# Tuning a nanobody against a bacterial YdhG-like protein

The starting design is a 118-residue nanobody (VHH), set against a bacterial YdhG-like domain-containing protein. Every structure and outcome here is a computer prediction, untested by experiment.

Target: MKELDHPLKKEVEVVRRLILGVDPEIREGIKWNAPSFRTTEHFATFNLRAKDRIRLILHFGAKVKATAKEGIEVADPSGLLEWLARDRCLVSFSDKNDVEAKRGALEAVIREWMRWV

Starting nanobody: QVQLVESGGGLVQAGGSLRLSCAASRSTDEMFYVGWYRQAPGKQRELVADIFLGEDPVYADSVKGRFTIARDNAKNTAYLQMNSLKPEDTAVYYCNAEIFDDDGEELWGQGTQVTVSS

The two are predicted to dock like this:
């Protein structure tokens, strides 16, 4: 992370720390050529191709894909999630203020998402 | 293993059009990112256009209004429609994609030559 060449690298670091702080079992890794977070399987991965925003993809591994076909329910009262597929969501952050505004919602969503991992 | 197969390149007169295709082989998962890049002789590879699932396409200034990127999710295929081609567009064009699968690999095609004659 310290060597990340991204205009929003400080904000990426904040999001990274938020995710890691949700549960002590969360570990860091690399998936899709970007920083990723896992327990048994990777479930949250950055996409940093855009320079004007941060994208975080919530997803499952192969084992959970069969379960996802029967439906996944994740509480999202603030509308943080953009569903890309039945088992994939996008969360976006535009700047420092946006990260702070979404902090609590992100932590809650990550906790809910992990129950399906 | 999933592979990207590019097609549609060739020789064309200035002002002409070509349509490049990029298909993901043996994958039922969606491409959530597709980008077209090009590299002319002696130059660095540059982004031409890309599209992230759920968002509007992004274009390099040099191709805006002339090129259009599109996806056909049913065929797991991406296209680059290139109109009003100029000699400056001559390059090898590469498809780059990221697909929702467990391996999570970034995929590149082998490249397809586009040559625009004056």
């Amino acid at each position: 992370m310290k060597e990340l060449d991204h205009p929003l690298k400080k904000e990426v670091e904040v999001v990274r720390r938020l995710i890691l702080g949700v549960d002590p079992e969360i570990r860091e890794g690399i998936k899709w050529n970007a920083p990723s977070f896992r327990t048994t399987e990777h479930f949250a991965t950055f996409n940093l191709r855009a320079k004007d925003r941060i994208r975080l993809i919530l997803h499952f591994g192969a084992k959970v894909k069969a379960t996802a076909k029967e439906g996944i329910e994740v509480a999202d009262p603030s509308g943080l999630l953009e569903w890309l597929a039945r088992d994939r969501c996008l969360v976006s952050f535009s700047d420092k203020n946006d990260v702070e505004a979404k902090r609590g919602a992100l932590e809650a969503v990550i906790r809910e998402w992990m129950r399906w991992v | 293993q999933v592979q990207l197969v590019e097609s549609g390149g060739g020789l064309v007169q200035a002002g002409g059009s070509l349509r490049l295709s990029c298909a993901a082989s043996r994958s039922t998962d969606e491409m959530f990112y597709v980008g077209w890049y090009r590299q002319a002789p002696g130059k660095q590879r540059e982004l031409v256009a890309d599209i992230f699932l759920g968002e509007d396409p992004v274009y390099a200034d040099s191709v805006k209004g002339r090129f259009t990127i599109a996806r056909d999710n049913a065929k797991n295929t991406a296209y680059l429609q290139m109109n009003s081609l100029k000699p400056e567009d001559t390059a090898v064009y590469y498809c780059n994609a990221e697909i929702f699968d467990d391996d999570g690999e970034e995929l590149w095609g082998q490249g397809t030559q586009v040559t625009v004659s004056s």

Numbering is sequential along each chain, with no antibody scheme. Residues belong to the nanobody unless marked as the target's.

All three CDR loops take part. F32 in CDR1 rests on target W32 and I57, while F52 in CDR2 covers strand residues N47, R55, I57 and L90 of the target. CDR3 gathers N96, E98 and E106 around target R49 and lays F100 against target W32 and R88. Each step alters the incumbent, the best design so far.

## 1. What do F52Y and L53I do?

Predicted affinity is lower. F52 sits on the target's strands, with L53 beside it on target L84. An added hydroxyl and a shifted branch may fit poorly there, but the variant has no reliable pose to inspect.

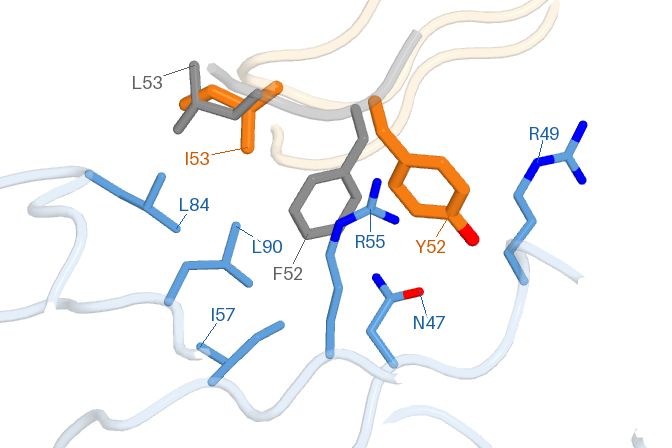
F52Y and L53I near target N47, R55, I57, L84 and L90, with old side chains gray, new ones orange and target residues blue. These views use one predicted model apiece and draw its polar contacts as dashes; the text follows the consensus of the predictions, so the two can differ.

## 2. How do L53R and D103A fare?

The variant is expected to be a weaker binder, and its placement is uncertain. D103 in CDR3 only grazes target K31, so the likelier cost is replacing the hydrophobic contact between L53 and target L84 with a charged side chain.

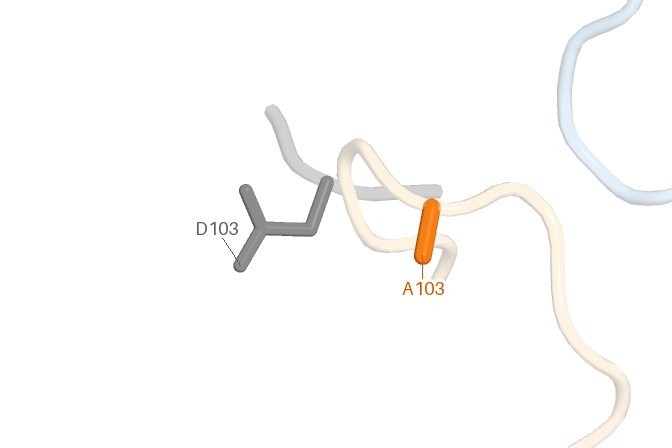
D103A overlaid on the earlier pose, with no target residue near enough to draw.

## 3. What about E55R with E98D?

Predicted affinity is higher, and this becomes the incumbent. Position 55 in CDR2 gives up salt bridges to target R53 and R55; its arginine pairs with target E82 and lies against target L84. The shorter D98 loses a hydrogen bond to target N47, but still bridges to target R49 and now touches target W32.

The pose shifts too. D50 pairs with target R55, F52 takes over target L84 from L53, and D29 lets go of target K65. The gain may come from this wider rearrangement.

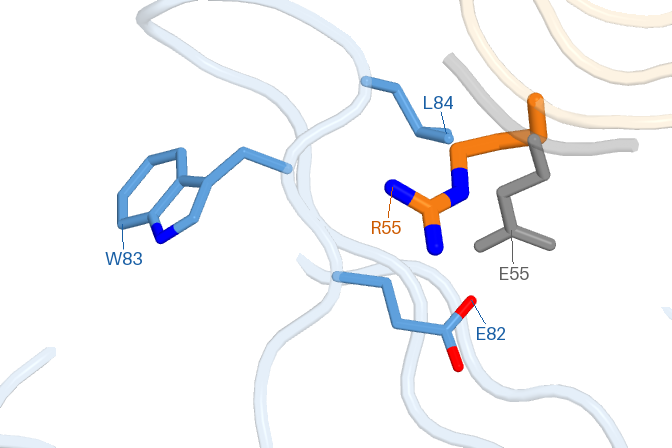
E55R beside target E82, W83 and L84, with the old binder overlaid on the new pose.

## 4. Can serines stand in, with D98S and G104S?

Predicted affinity drops sharply, and no clear pose emerges. Serine cannot reproduce the salt bridge from D98 to target R49. G104 bonds backbone to backbone with target W32, an approach that may rely on glycine's flexibility.

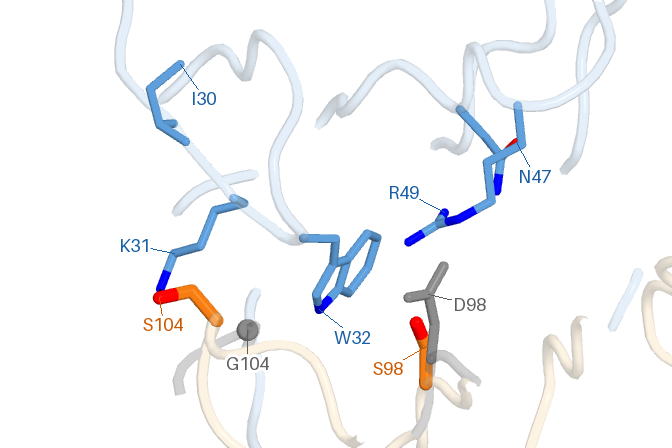
D98S and G104S near target K31, W32, N47 and R49.

## 5. What happens with F52Y and R55E?

This is expected to be a much weaker binder, with no dependable pose. Restoring glutamate at 55 would, in the incumbent's arrangement, set an acid against target E82. The tyrosine at 52 may add to the cost.

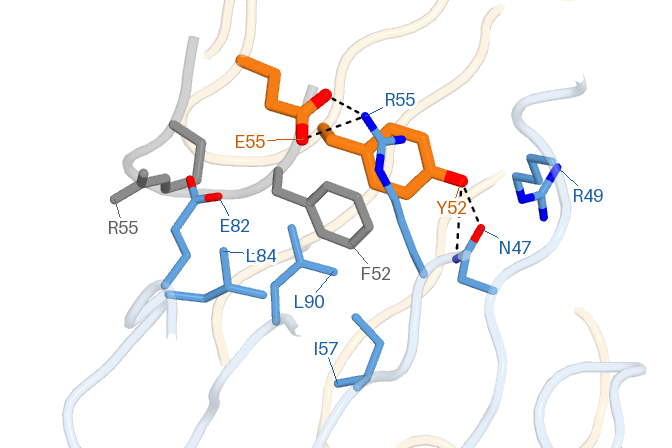
F52Y and R55E near target R55, I57, E82, L84 and L90.

## 6. What comes of G104Q and E106D?

Predicted affinity is far lower, and the binding mode is unresolved. E106 reaches target W32, N33 and R49, a span aspartate may be too short for. Glutamine could also disturb the backbone bond between position 104 and target W32.

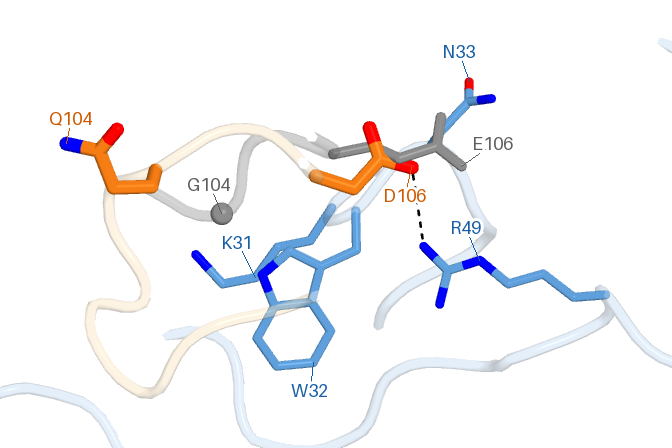
G104Q and E106D near target K31, W32, N33 and R49.

## 7. How does the design take F32W and D102H?

Expect a far weaker binder, one that cannot be placed with confidence. Tryptophan may be too bulky where F32 meets target W32 and I57. D102 bonds to target K31 through its backbone, which histidine could in principle preserve.

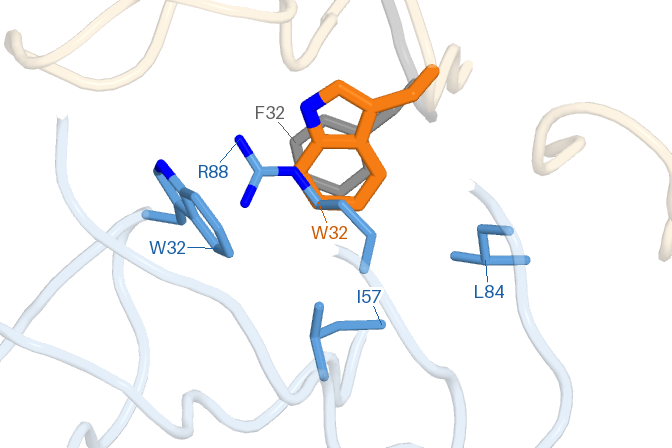
F32W near target W32, I57, L84 and R88.

## 8. Where do F52Y and D98E lead?

They lead to much lower predicted affinity and an uncertain pose. Glutamate at 98 bridged to target R49 in the starting design, so suspicion falls on tyrosine. Its hydroxyl may lack a partner near target I57, L84 and L90, although F52Y has not been tried alone.

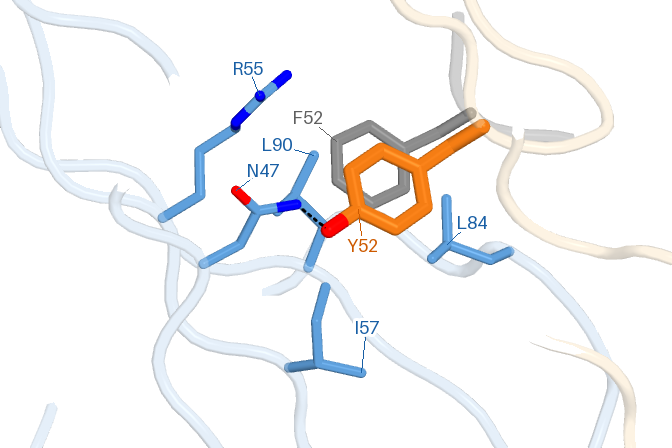
F52Y among target N47, R55, I57, L84 and L90.

## 9. What is the effect of V58T and F100Y?

Predicted affinity is much higher, giving a new incumbent. F100 had come to rest on target A85 and R88. Tyrosine lies against target W32, H59 and R88 and hydrogen-bonds to the backbone of target F60, so a polar tip seems well suited here.

In CDR2, T58 has less contact with target R53 than valine did. D56 gains a salt bridge to target R55 and touches target L90, despite nearing the like charge of target E82. Either change could contribute.

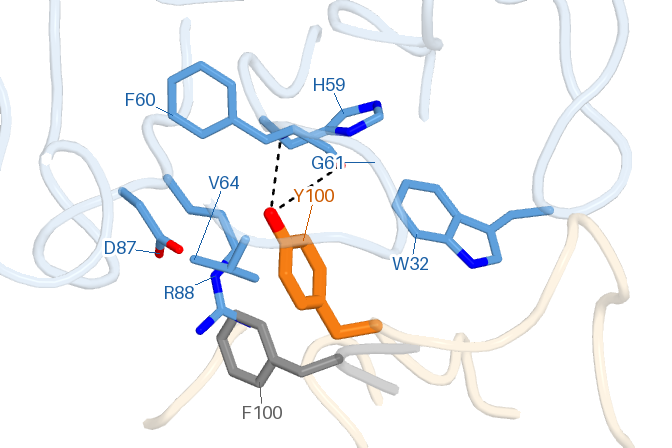
F100Y near target W32, H59, F60 and R88.

## 10. What if D50S and D101N remove two acids?

The result is expected to be a much weaker binder. N101 gains a backbone hydrogen bond to target W32, but S50 loses the salt bridge to target R55. F52 also slips off target L84, and Y33 off target N47. D50 may help seat this whole side of the interface.

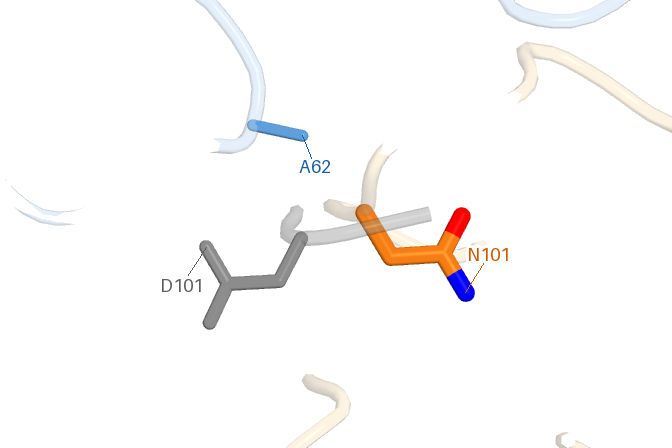
D101N beside target A62.

## 11. And D50S together with F52L?

Predicted affinity falls steeply, with no trustworthy pose. Serine again removes the charge facing target R55, while leucine offers less surface than a phenyl ring to the target's strands. Their separate effects are unknown.

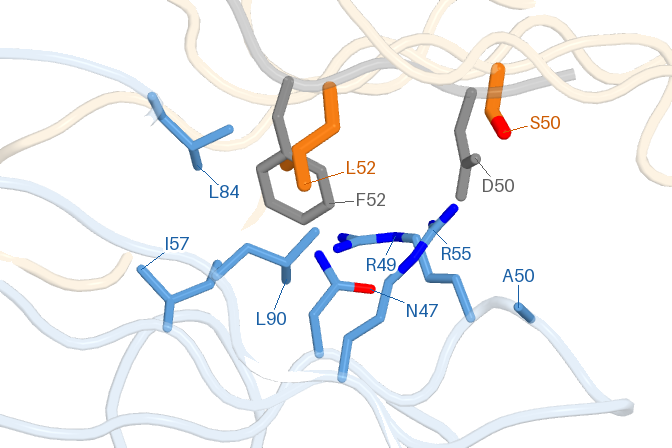
D50S and F52L near target N47, R55, I57 and L84.

## 12. What follows from F32I and D98Y?

A far weaker binder is predicted, and its position is in doubt. Tyrosine replaces the compact acid at target R49 with a large neutral ring, and isoleucine removes the ring resting on target W32 and I57. Either could unsettle the complex.

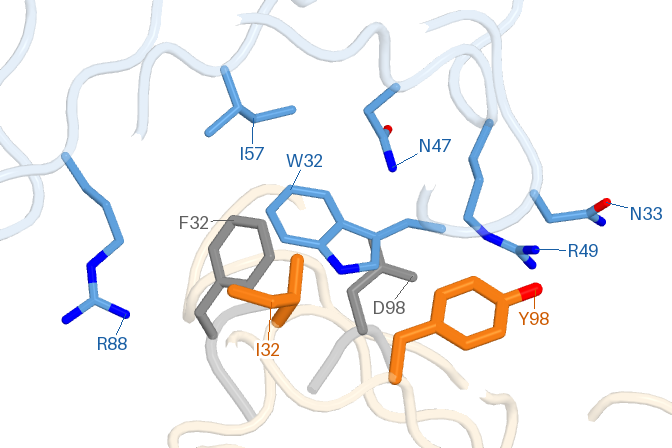
F32I and D98Y near target W32, N47, R49 and I57.

## 13. Do R55K and T58S make a difference?

Predicted affinity is about the same, so the incumbent stays. Lysine keeps arginine's contact with target L84 and its hydrogen bond to the backbone of target W83, but loses the bridge to target E82. S58 adds a hydrogen bond to target R53, which may compensate.

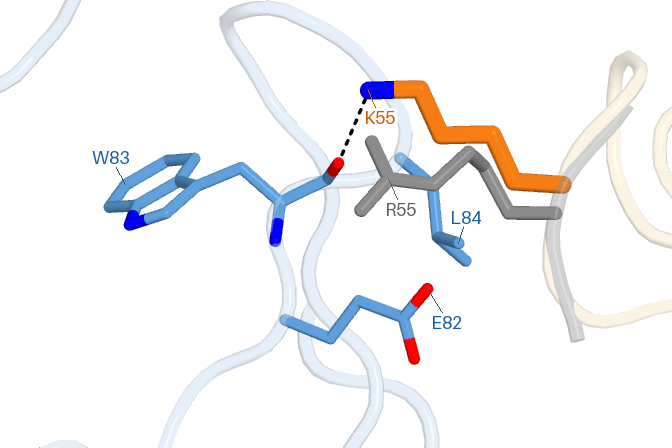
R55K beside target E82, W83 and L84.

## 14. How do F32I and Y100E play out?

Predicted affinity is far lower. E100 forms salt bridges with target K65 and R88, but gives up tyrosine's packing on target W32 and H59. I32 touches target W32 without reaching target I57. New charge pairs apparently cannot make up for the missing rings.

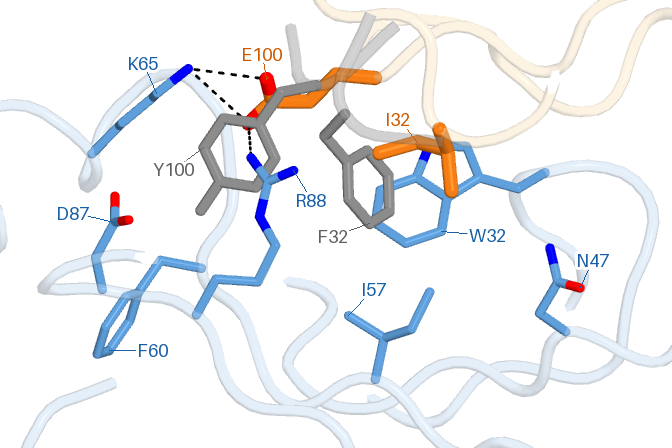
F32I and Y100E near target W32, I57, K65 and R88.

## 15. What do Y100W and D102Y bring?

This is expected to be a stronger binder, and it takes over as incumbent. W100 loses the hydrogen bond to target F60 but reaches target I57 while keeping target W32 and R88. Position 102 switches its backbone bond from target K31 to target W32, and D103 now pairs with target K31.

The broader ring and rearranged loop plausibly outweigh what is lost, including the bond from G104 to target W32 and a bridge from E30 to target R88.

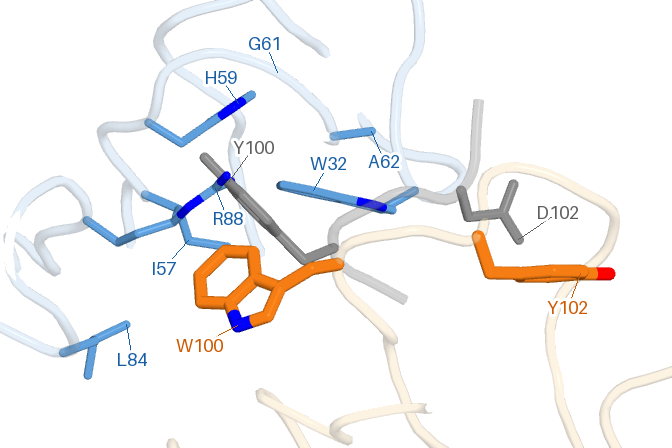
Y100W and D102Y near target W32, I57, H59, A62 and R88.

## 16. What results from F32V and R55K?

Predicted affinity is much lower. V32 keeps target W32 but misses target I57, as isoleucine did. K55 bridges to target E82 but leaves target L84, and D50 loses target R55. Since the lysine variant in step 13 held level, valine is the likelier cause.

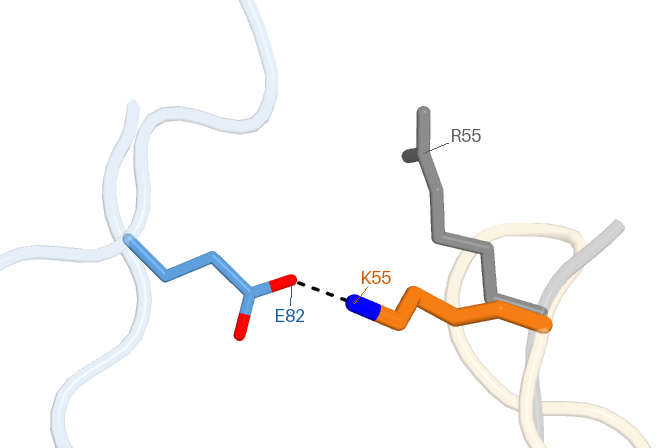
R55K beside target E82, with the old binder overlaid on the new pose.

## 17. How do N96D and Y102H compare?

The variant is expected to be a weaker binder. D96 turns a hydrogen bond with target R49 into a salt bridge, and H102 keeps the backbone bond to target W32. These contacts do not explain the decline.

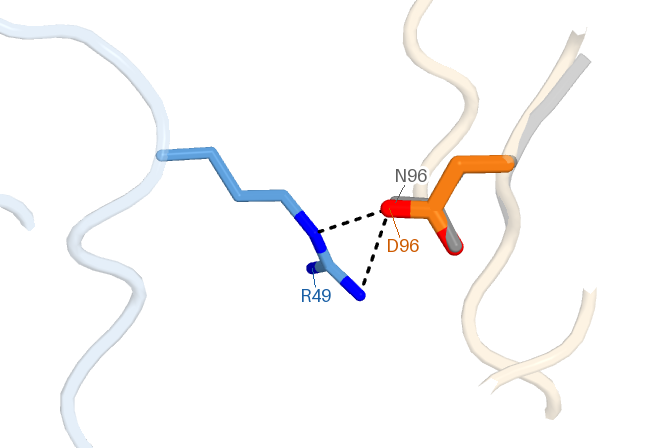
N96D beside target R49.

## What this target wants

The best design comes from step 15 and carries E55R, V58T, E98D, F100W and D102Y. Its interface is confidently modelled, and its predicted affinity is far higher than the starting design's.

Final nanobody: QVQLVESGGGLVQAGGSLRLSCAASRSTDEMFYVGWYRQAPGKQRELVADIFLGRDPTYADSVKGRFTIARDNAKNTAYLQMNSLKPEDTAVYYCNADIWDYDGEELWGQGTQVTVSS

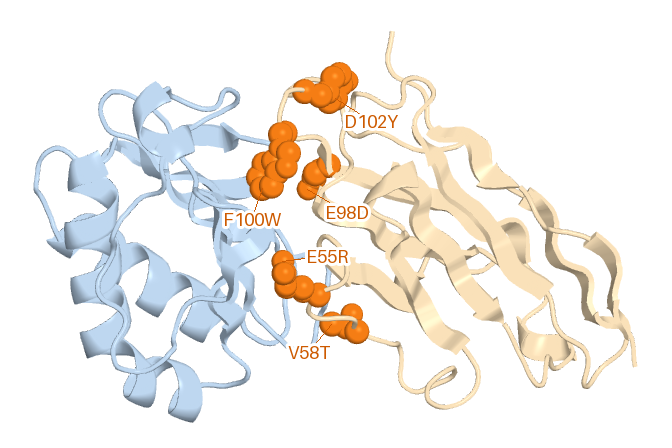
The final complex, with the target pale blue, the nanobody pale orange and side chains that differ from the start as orange spheres.

Because changes came in pairs, single-position preferences are inferences. The predictions favor an aromatic core: phenylalanine at 32 and a large ring at 100 against target W32 and I57, plus phenylalanine at 52 across the target's strands.

Around that core, they favor acids at 50 and 56 for target R55, aspartate at 98 with neutral N96 for target R49, and a long basic side chain at 55 near target E82 and L84. The CDR3 backbone runs along target W32 and N33, and every variant replacing G104 fared much worse.

The predictions argue against swapping the core rings for aliphatic or acidic side chains, enlarging F32 or F52, and removing the charge at 50 or 98. An extra salt bridge alone is no guarantee of higher predicted affinity.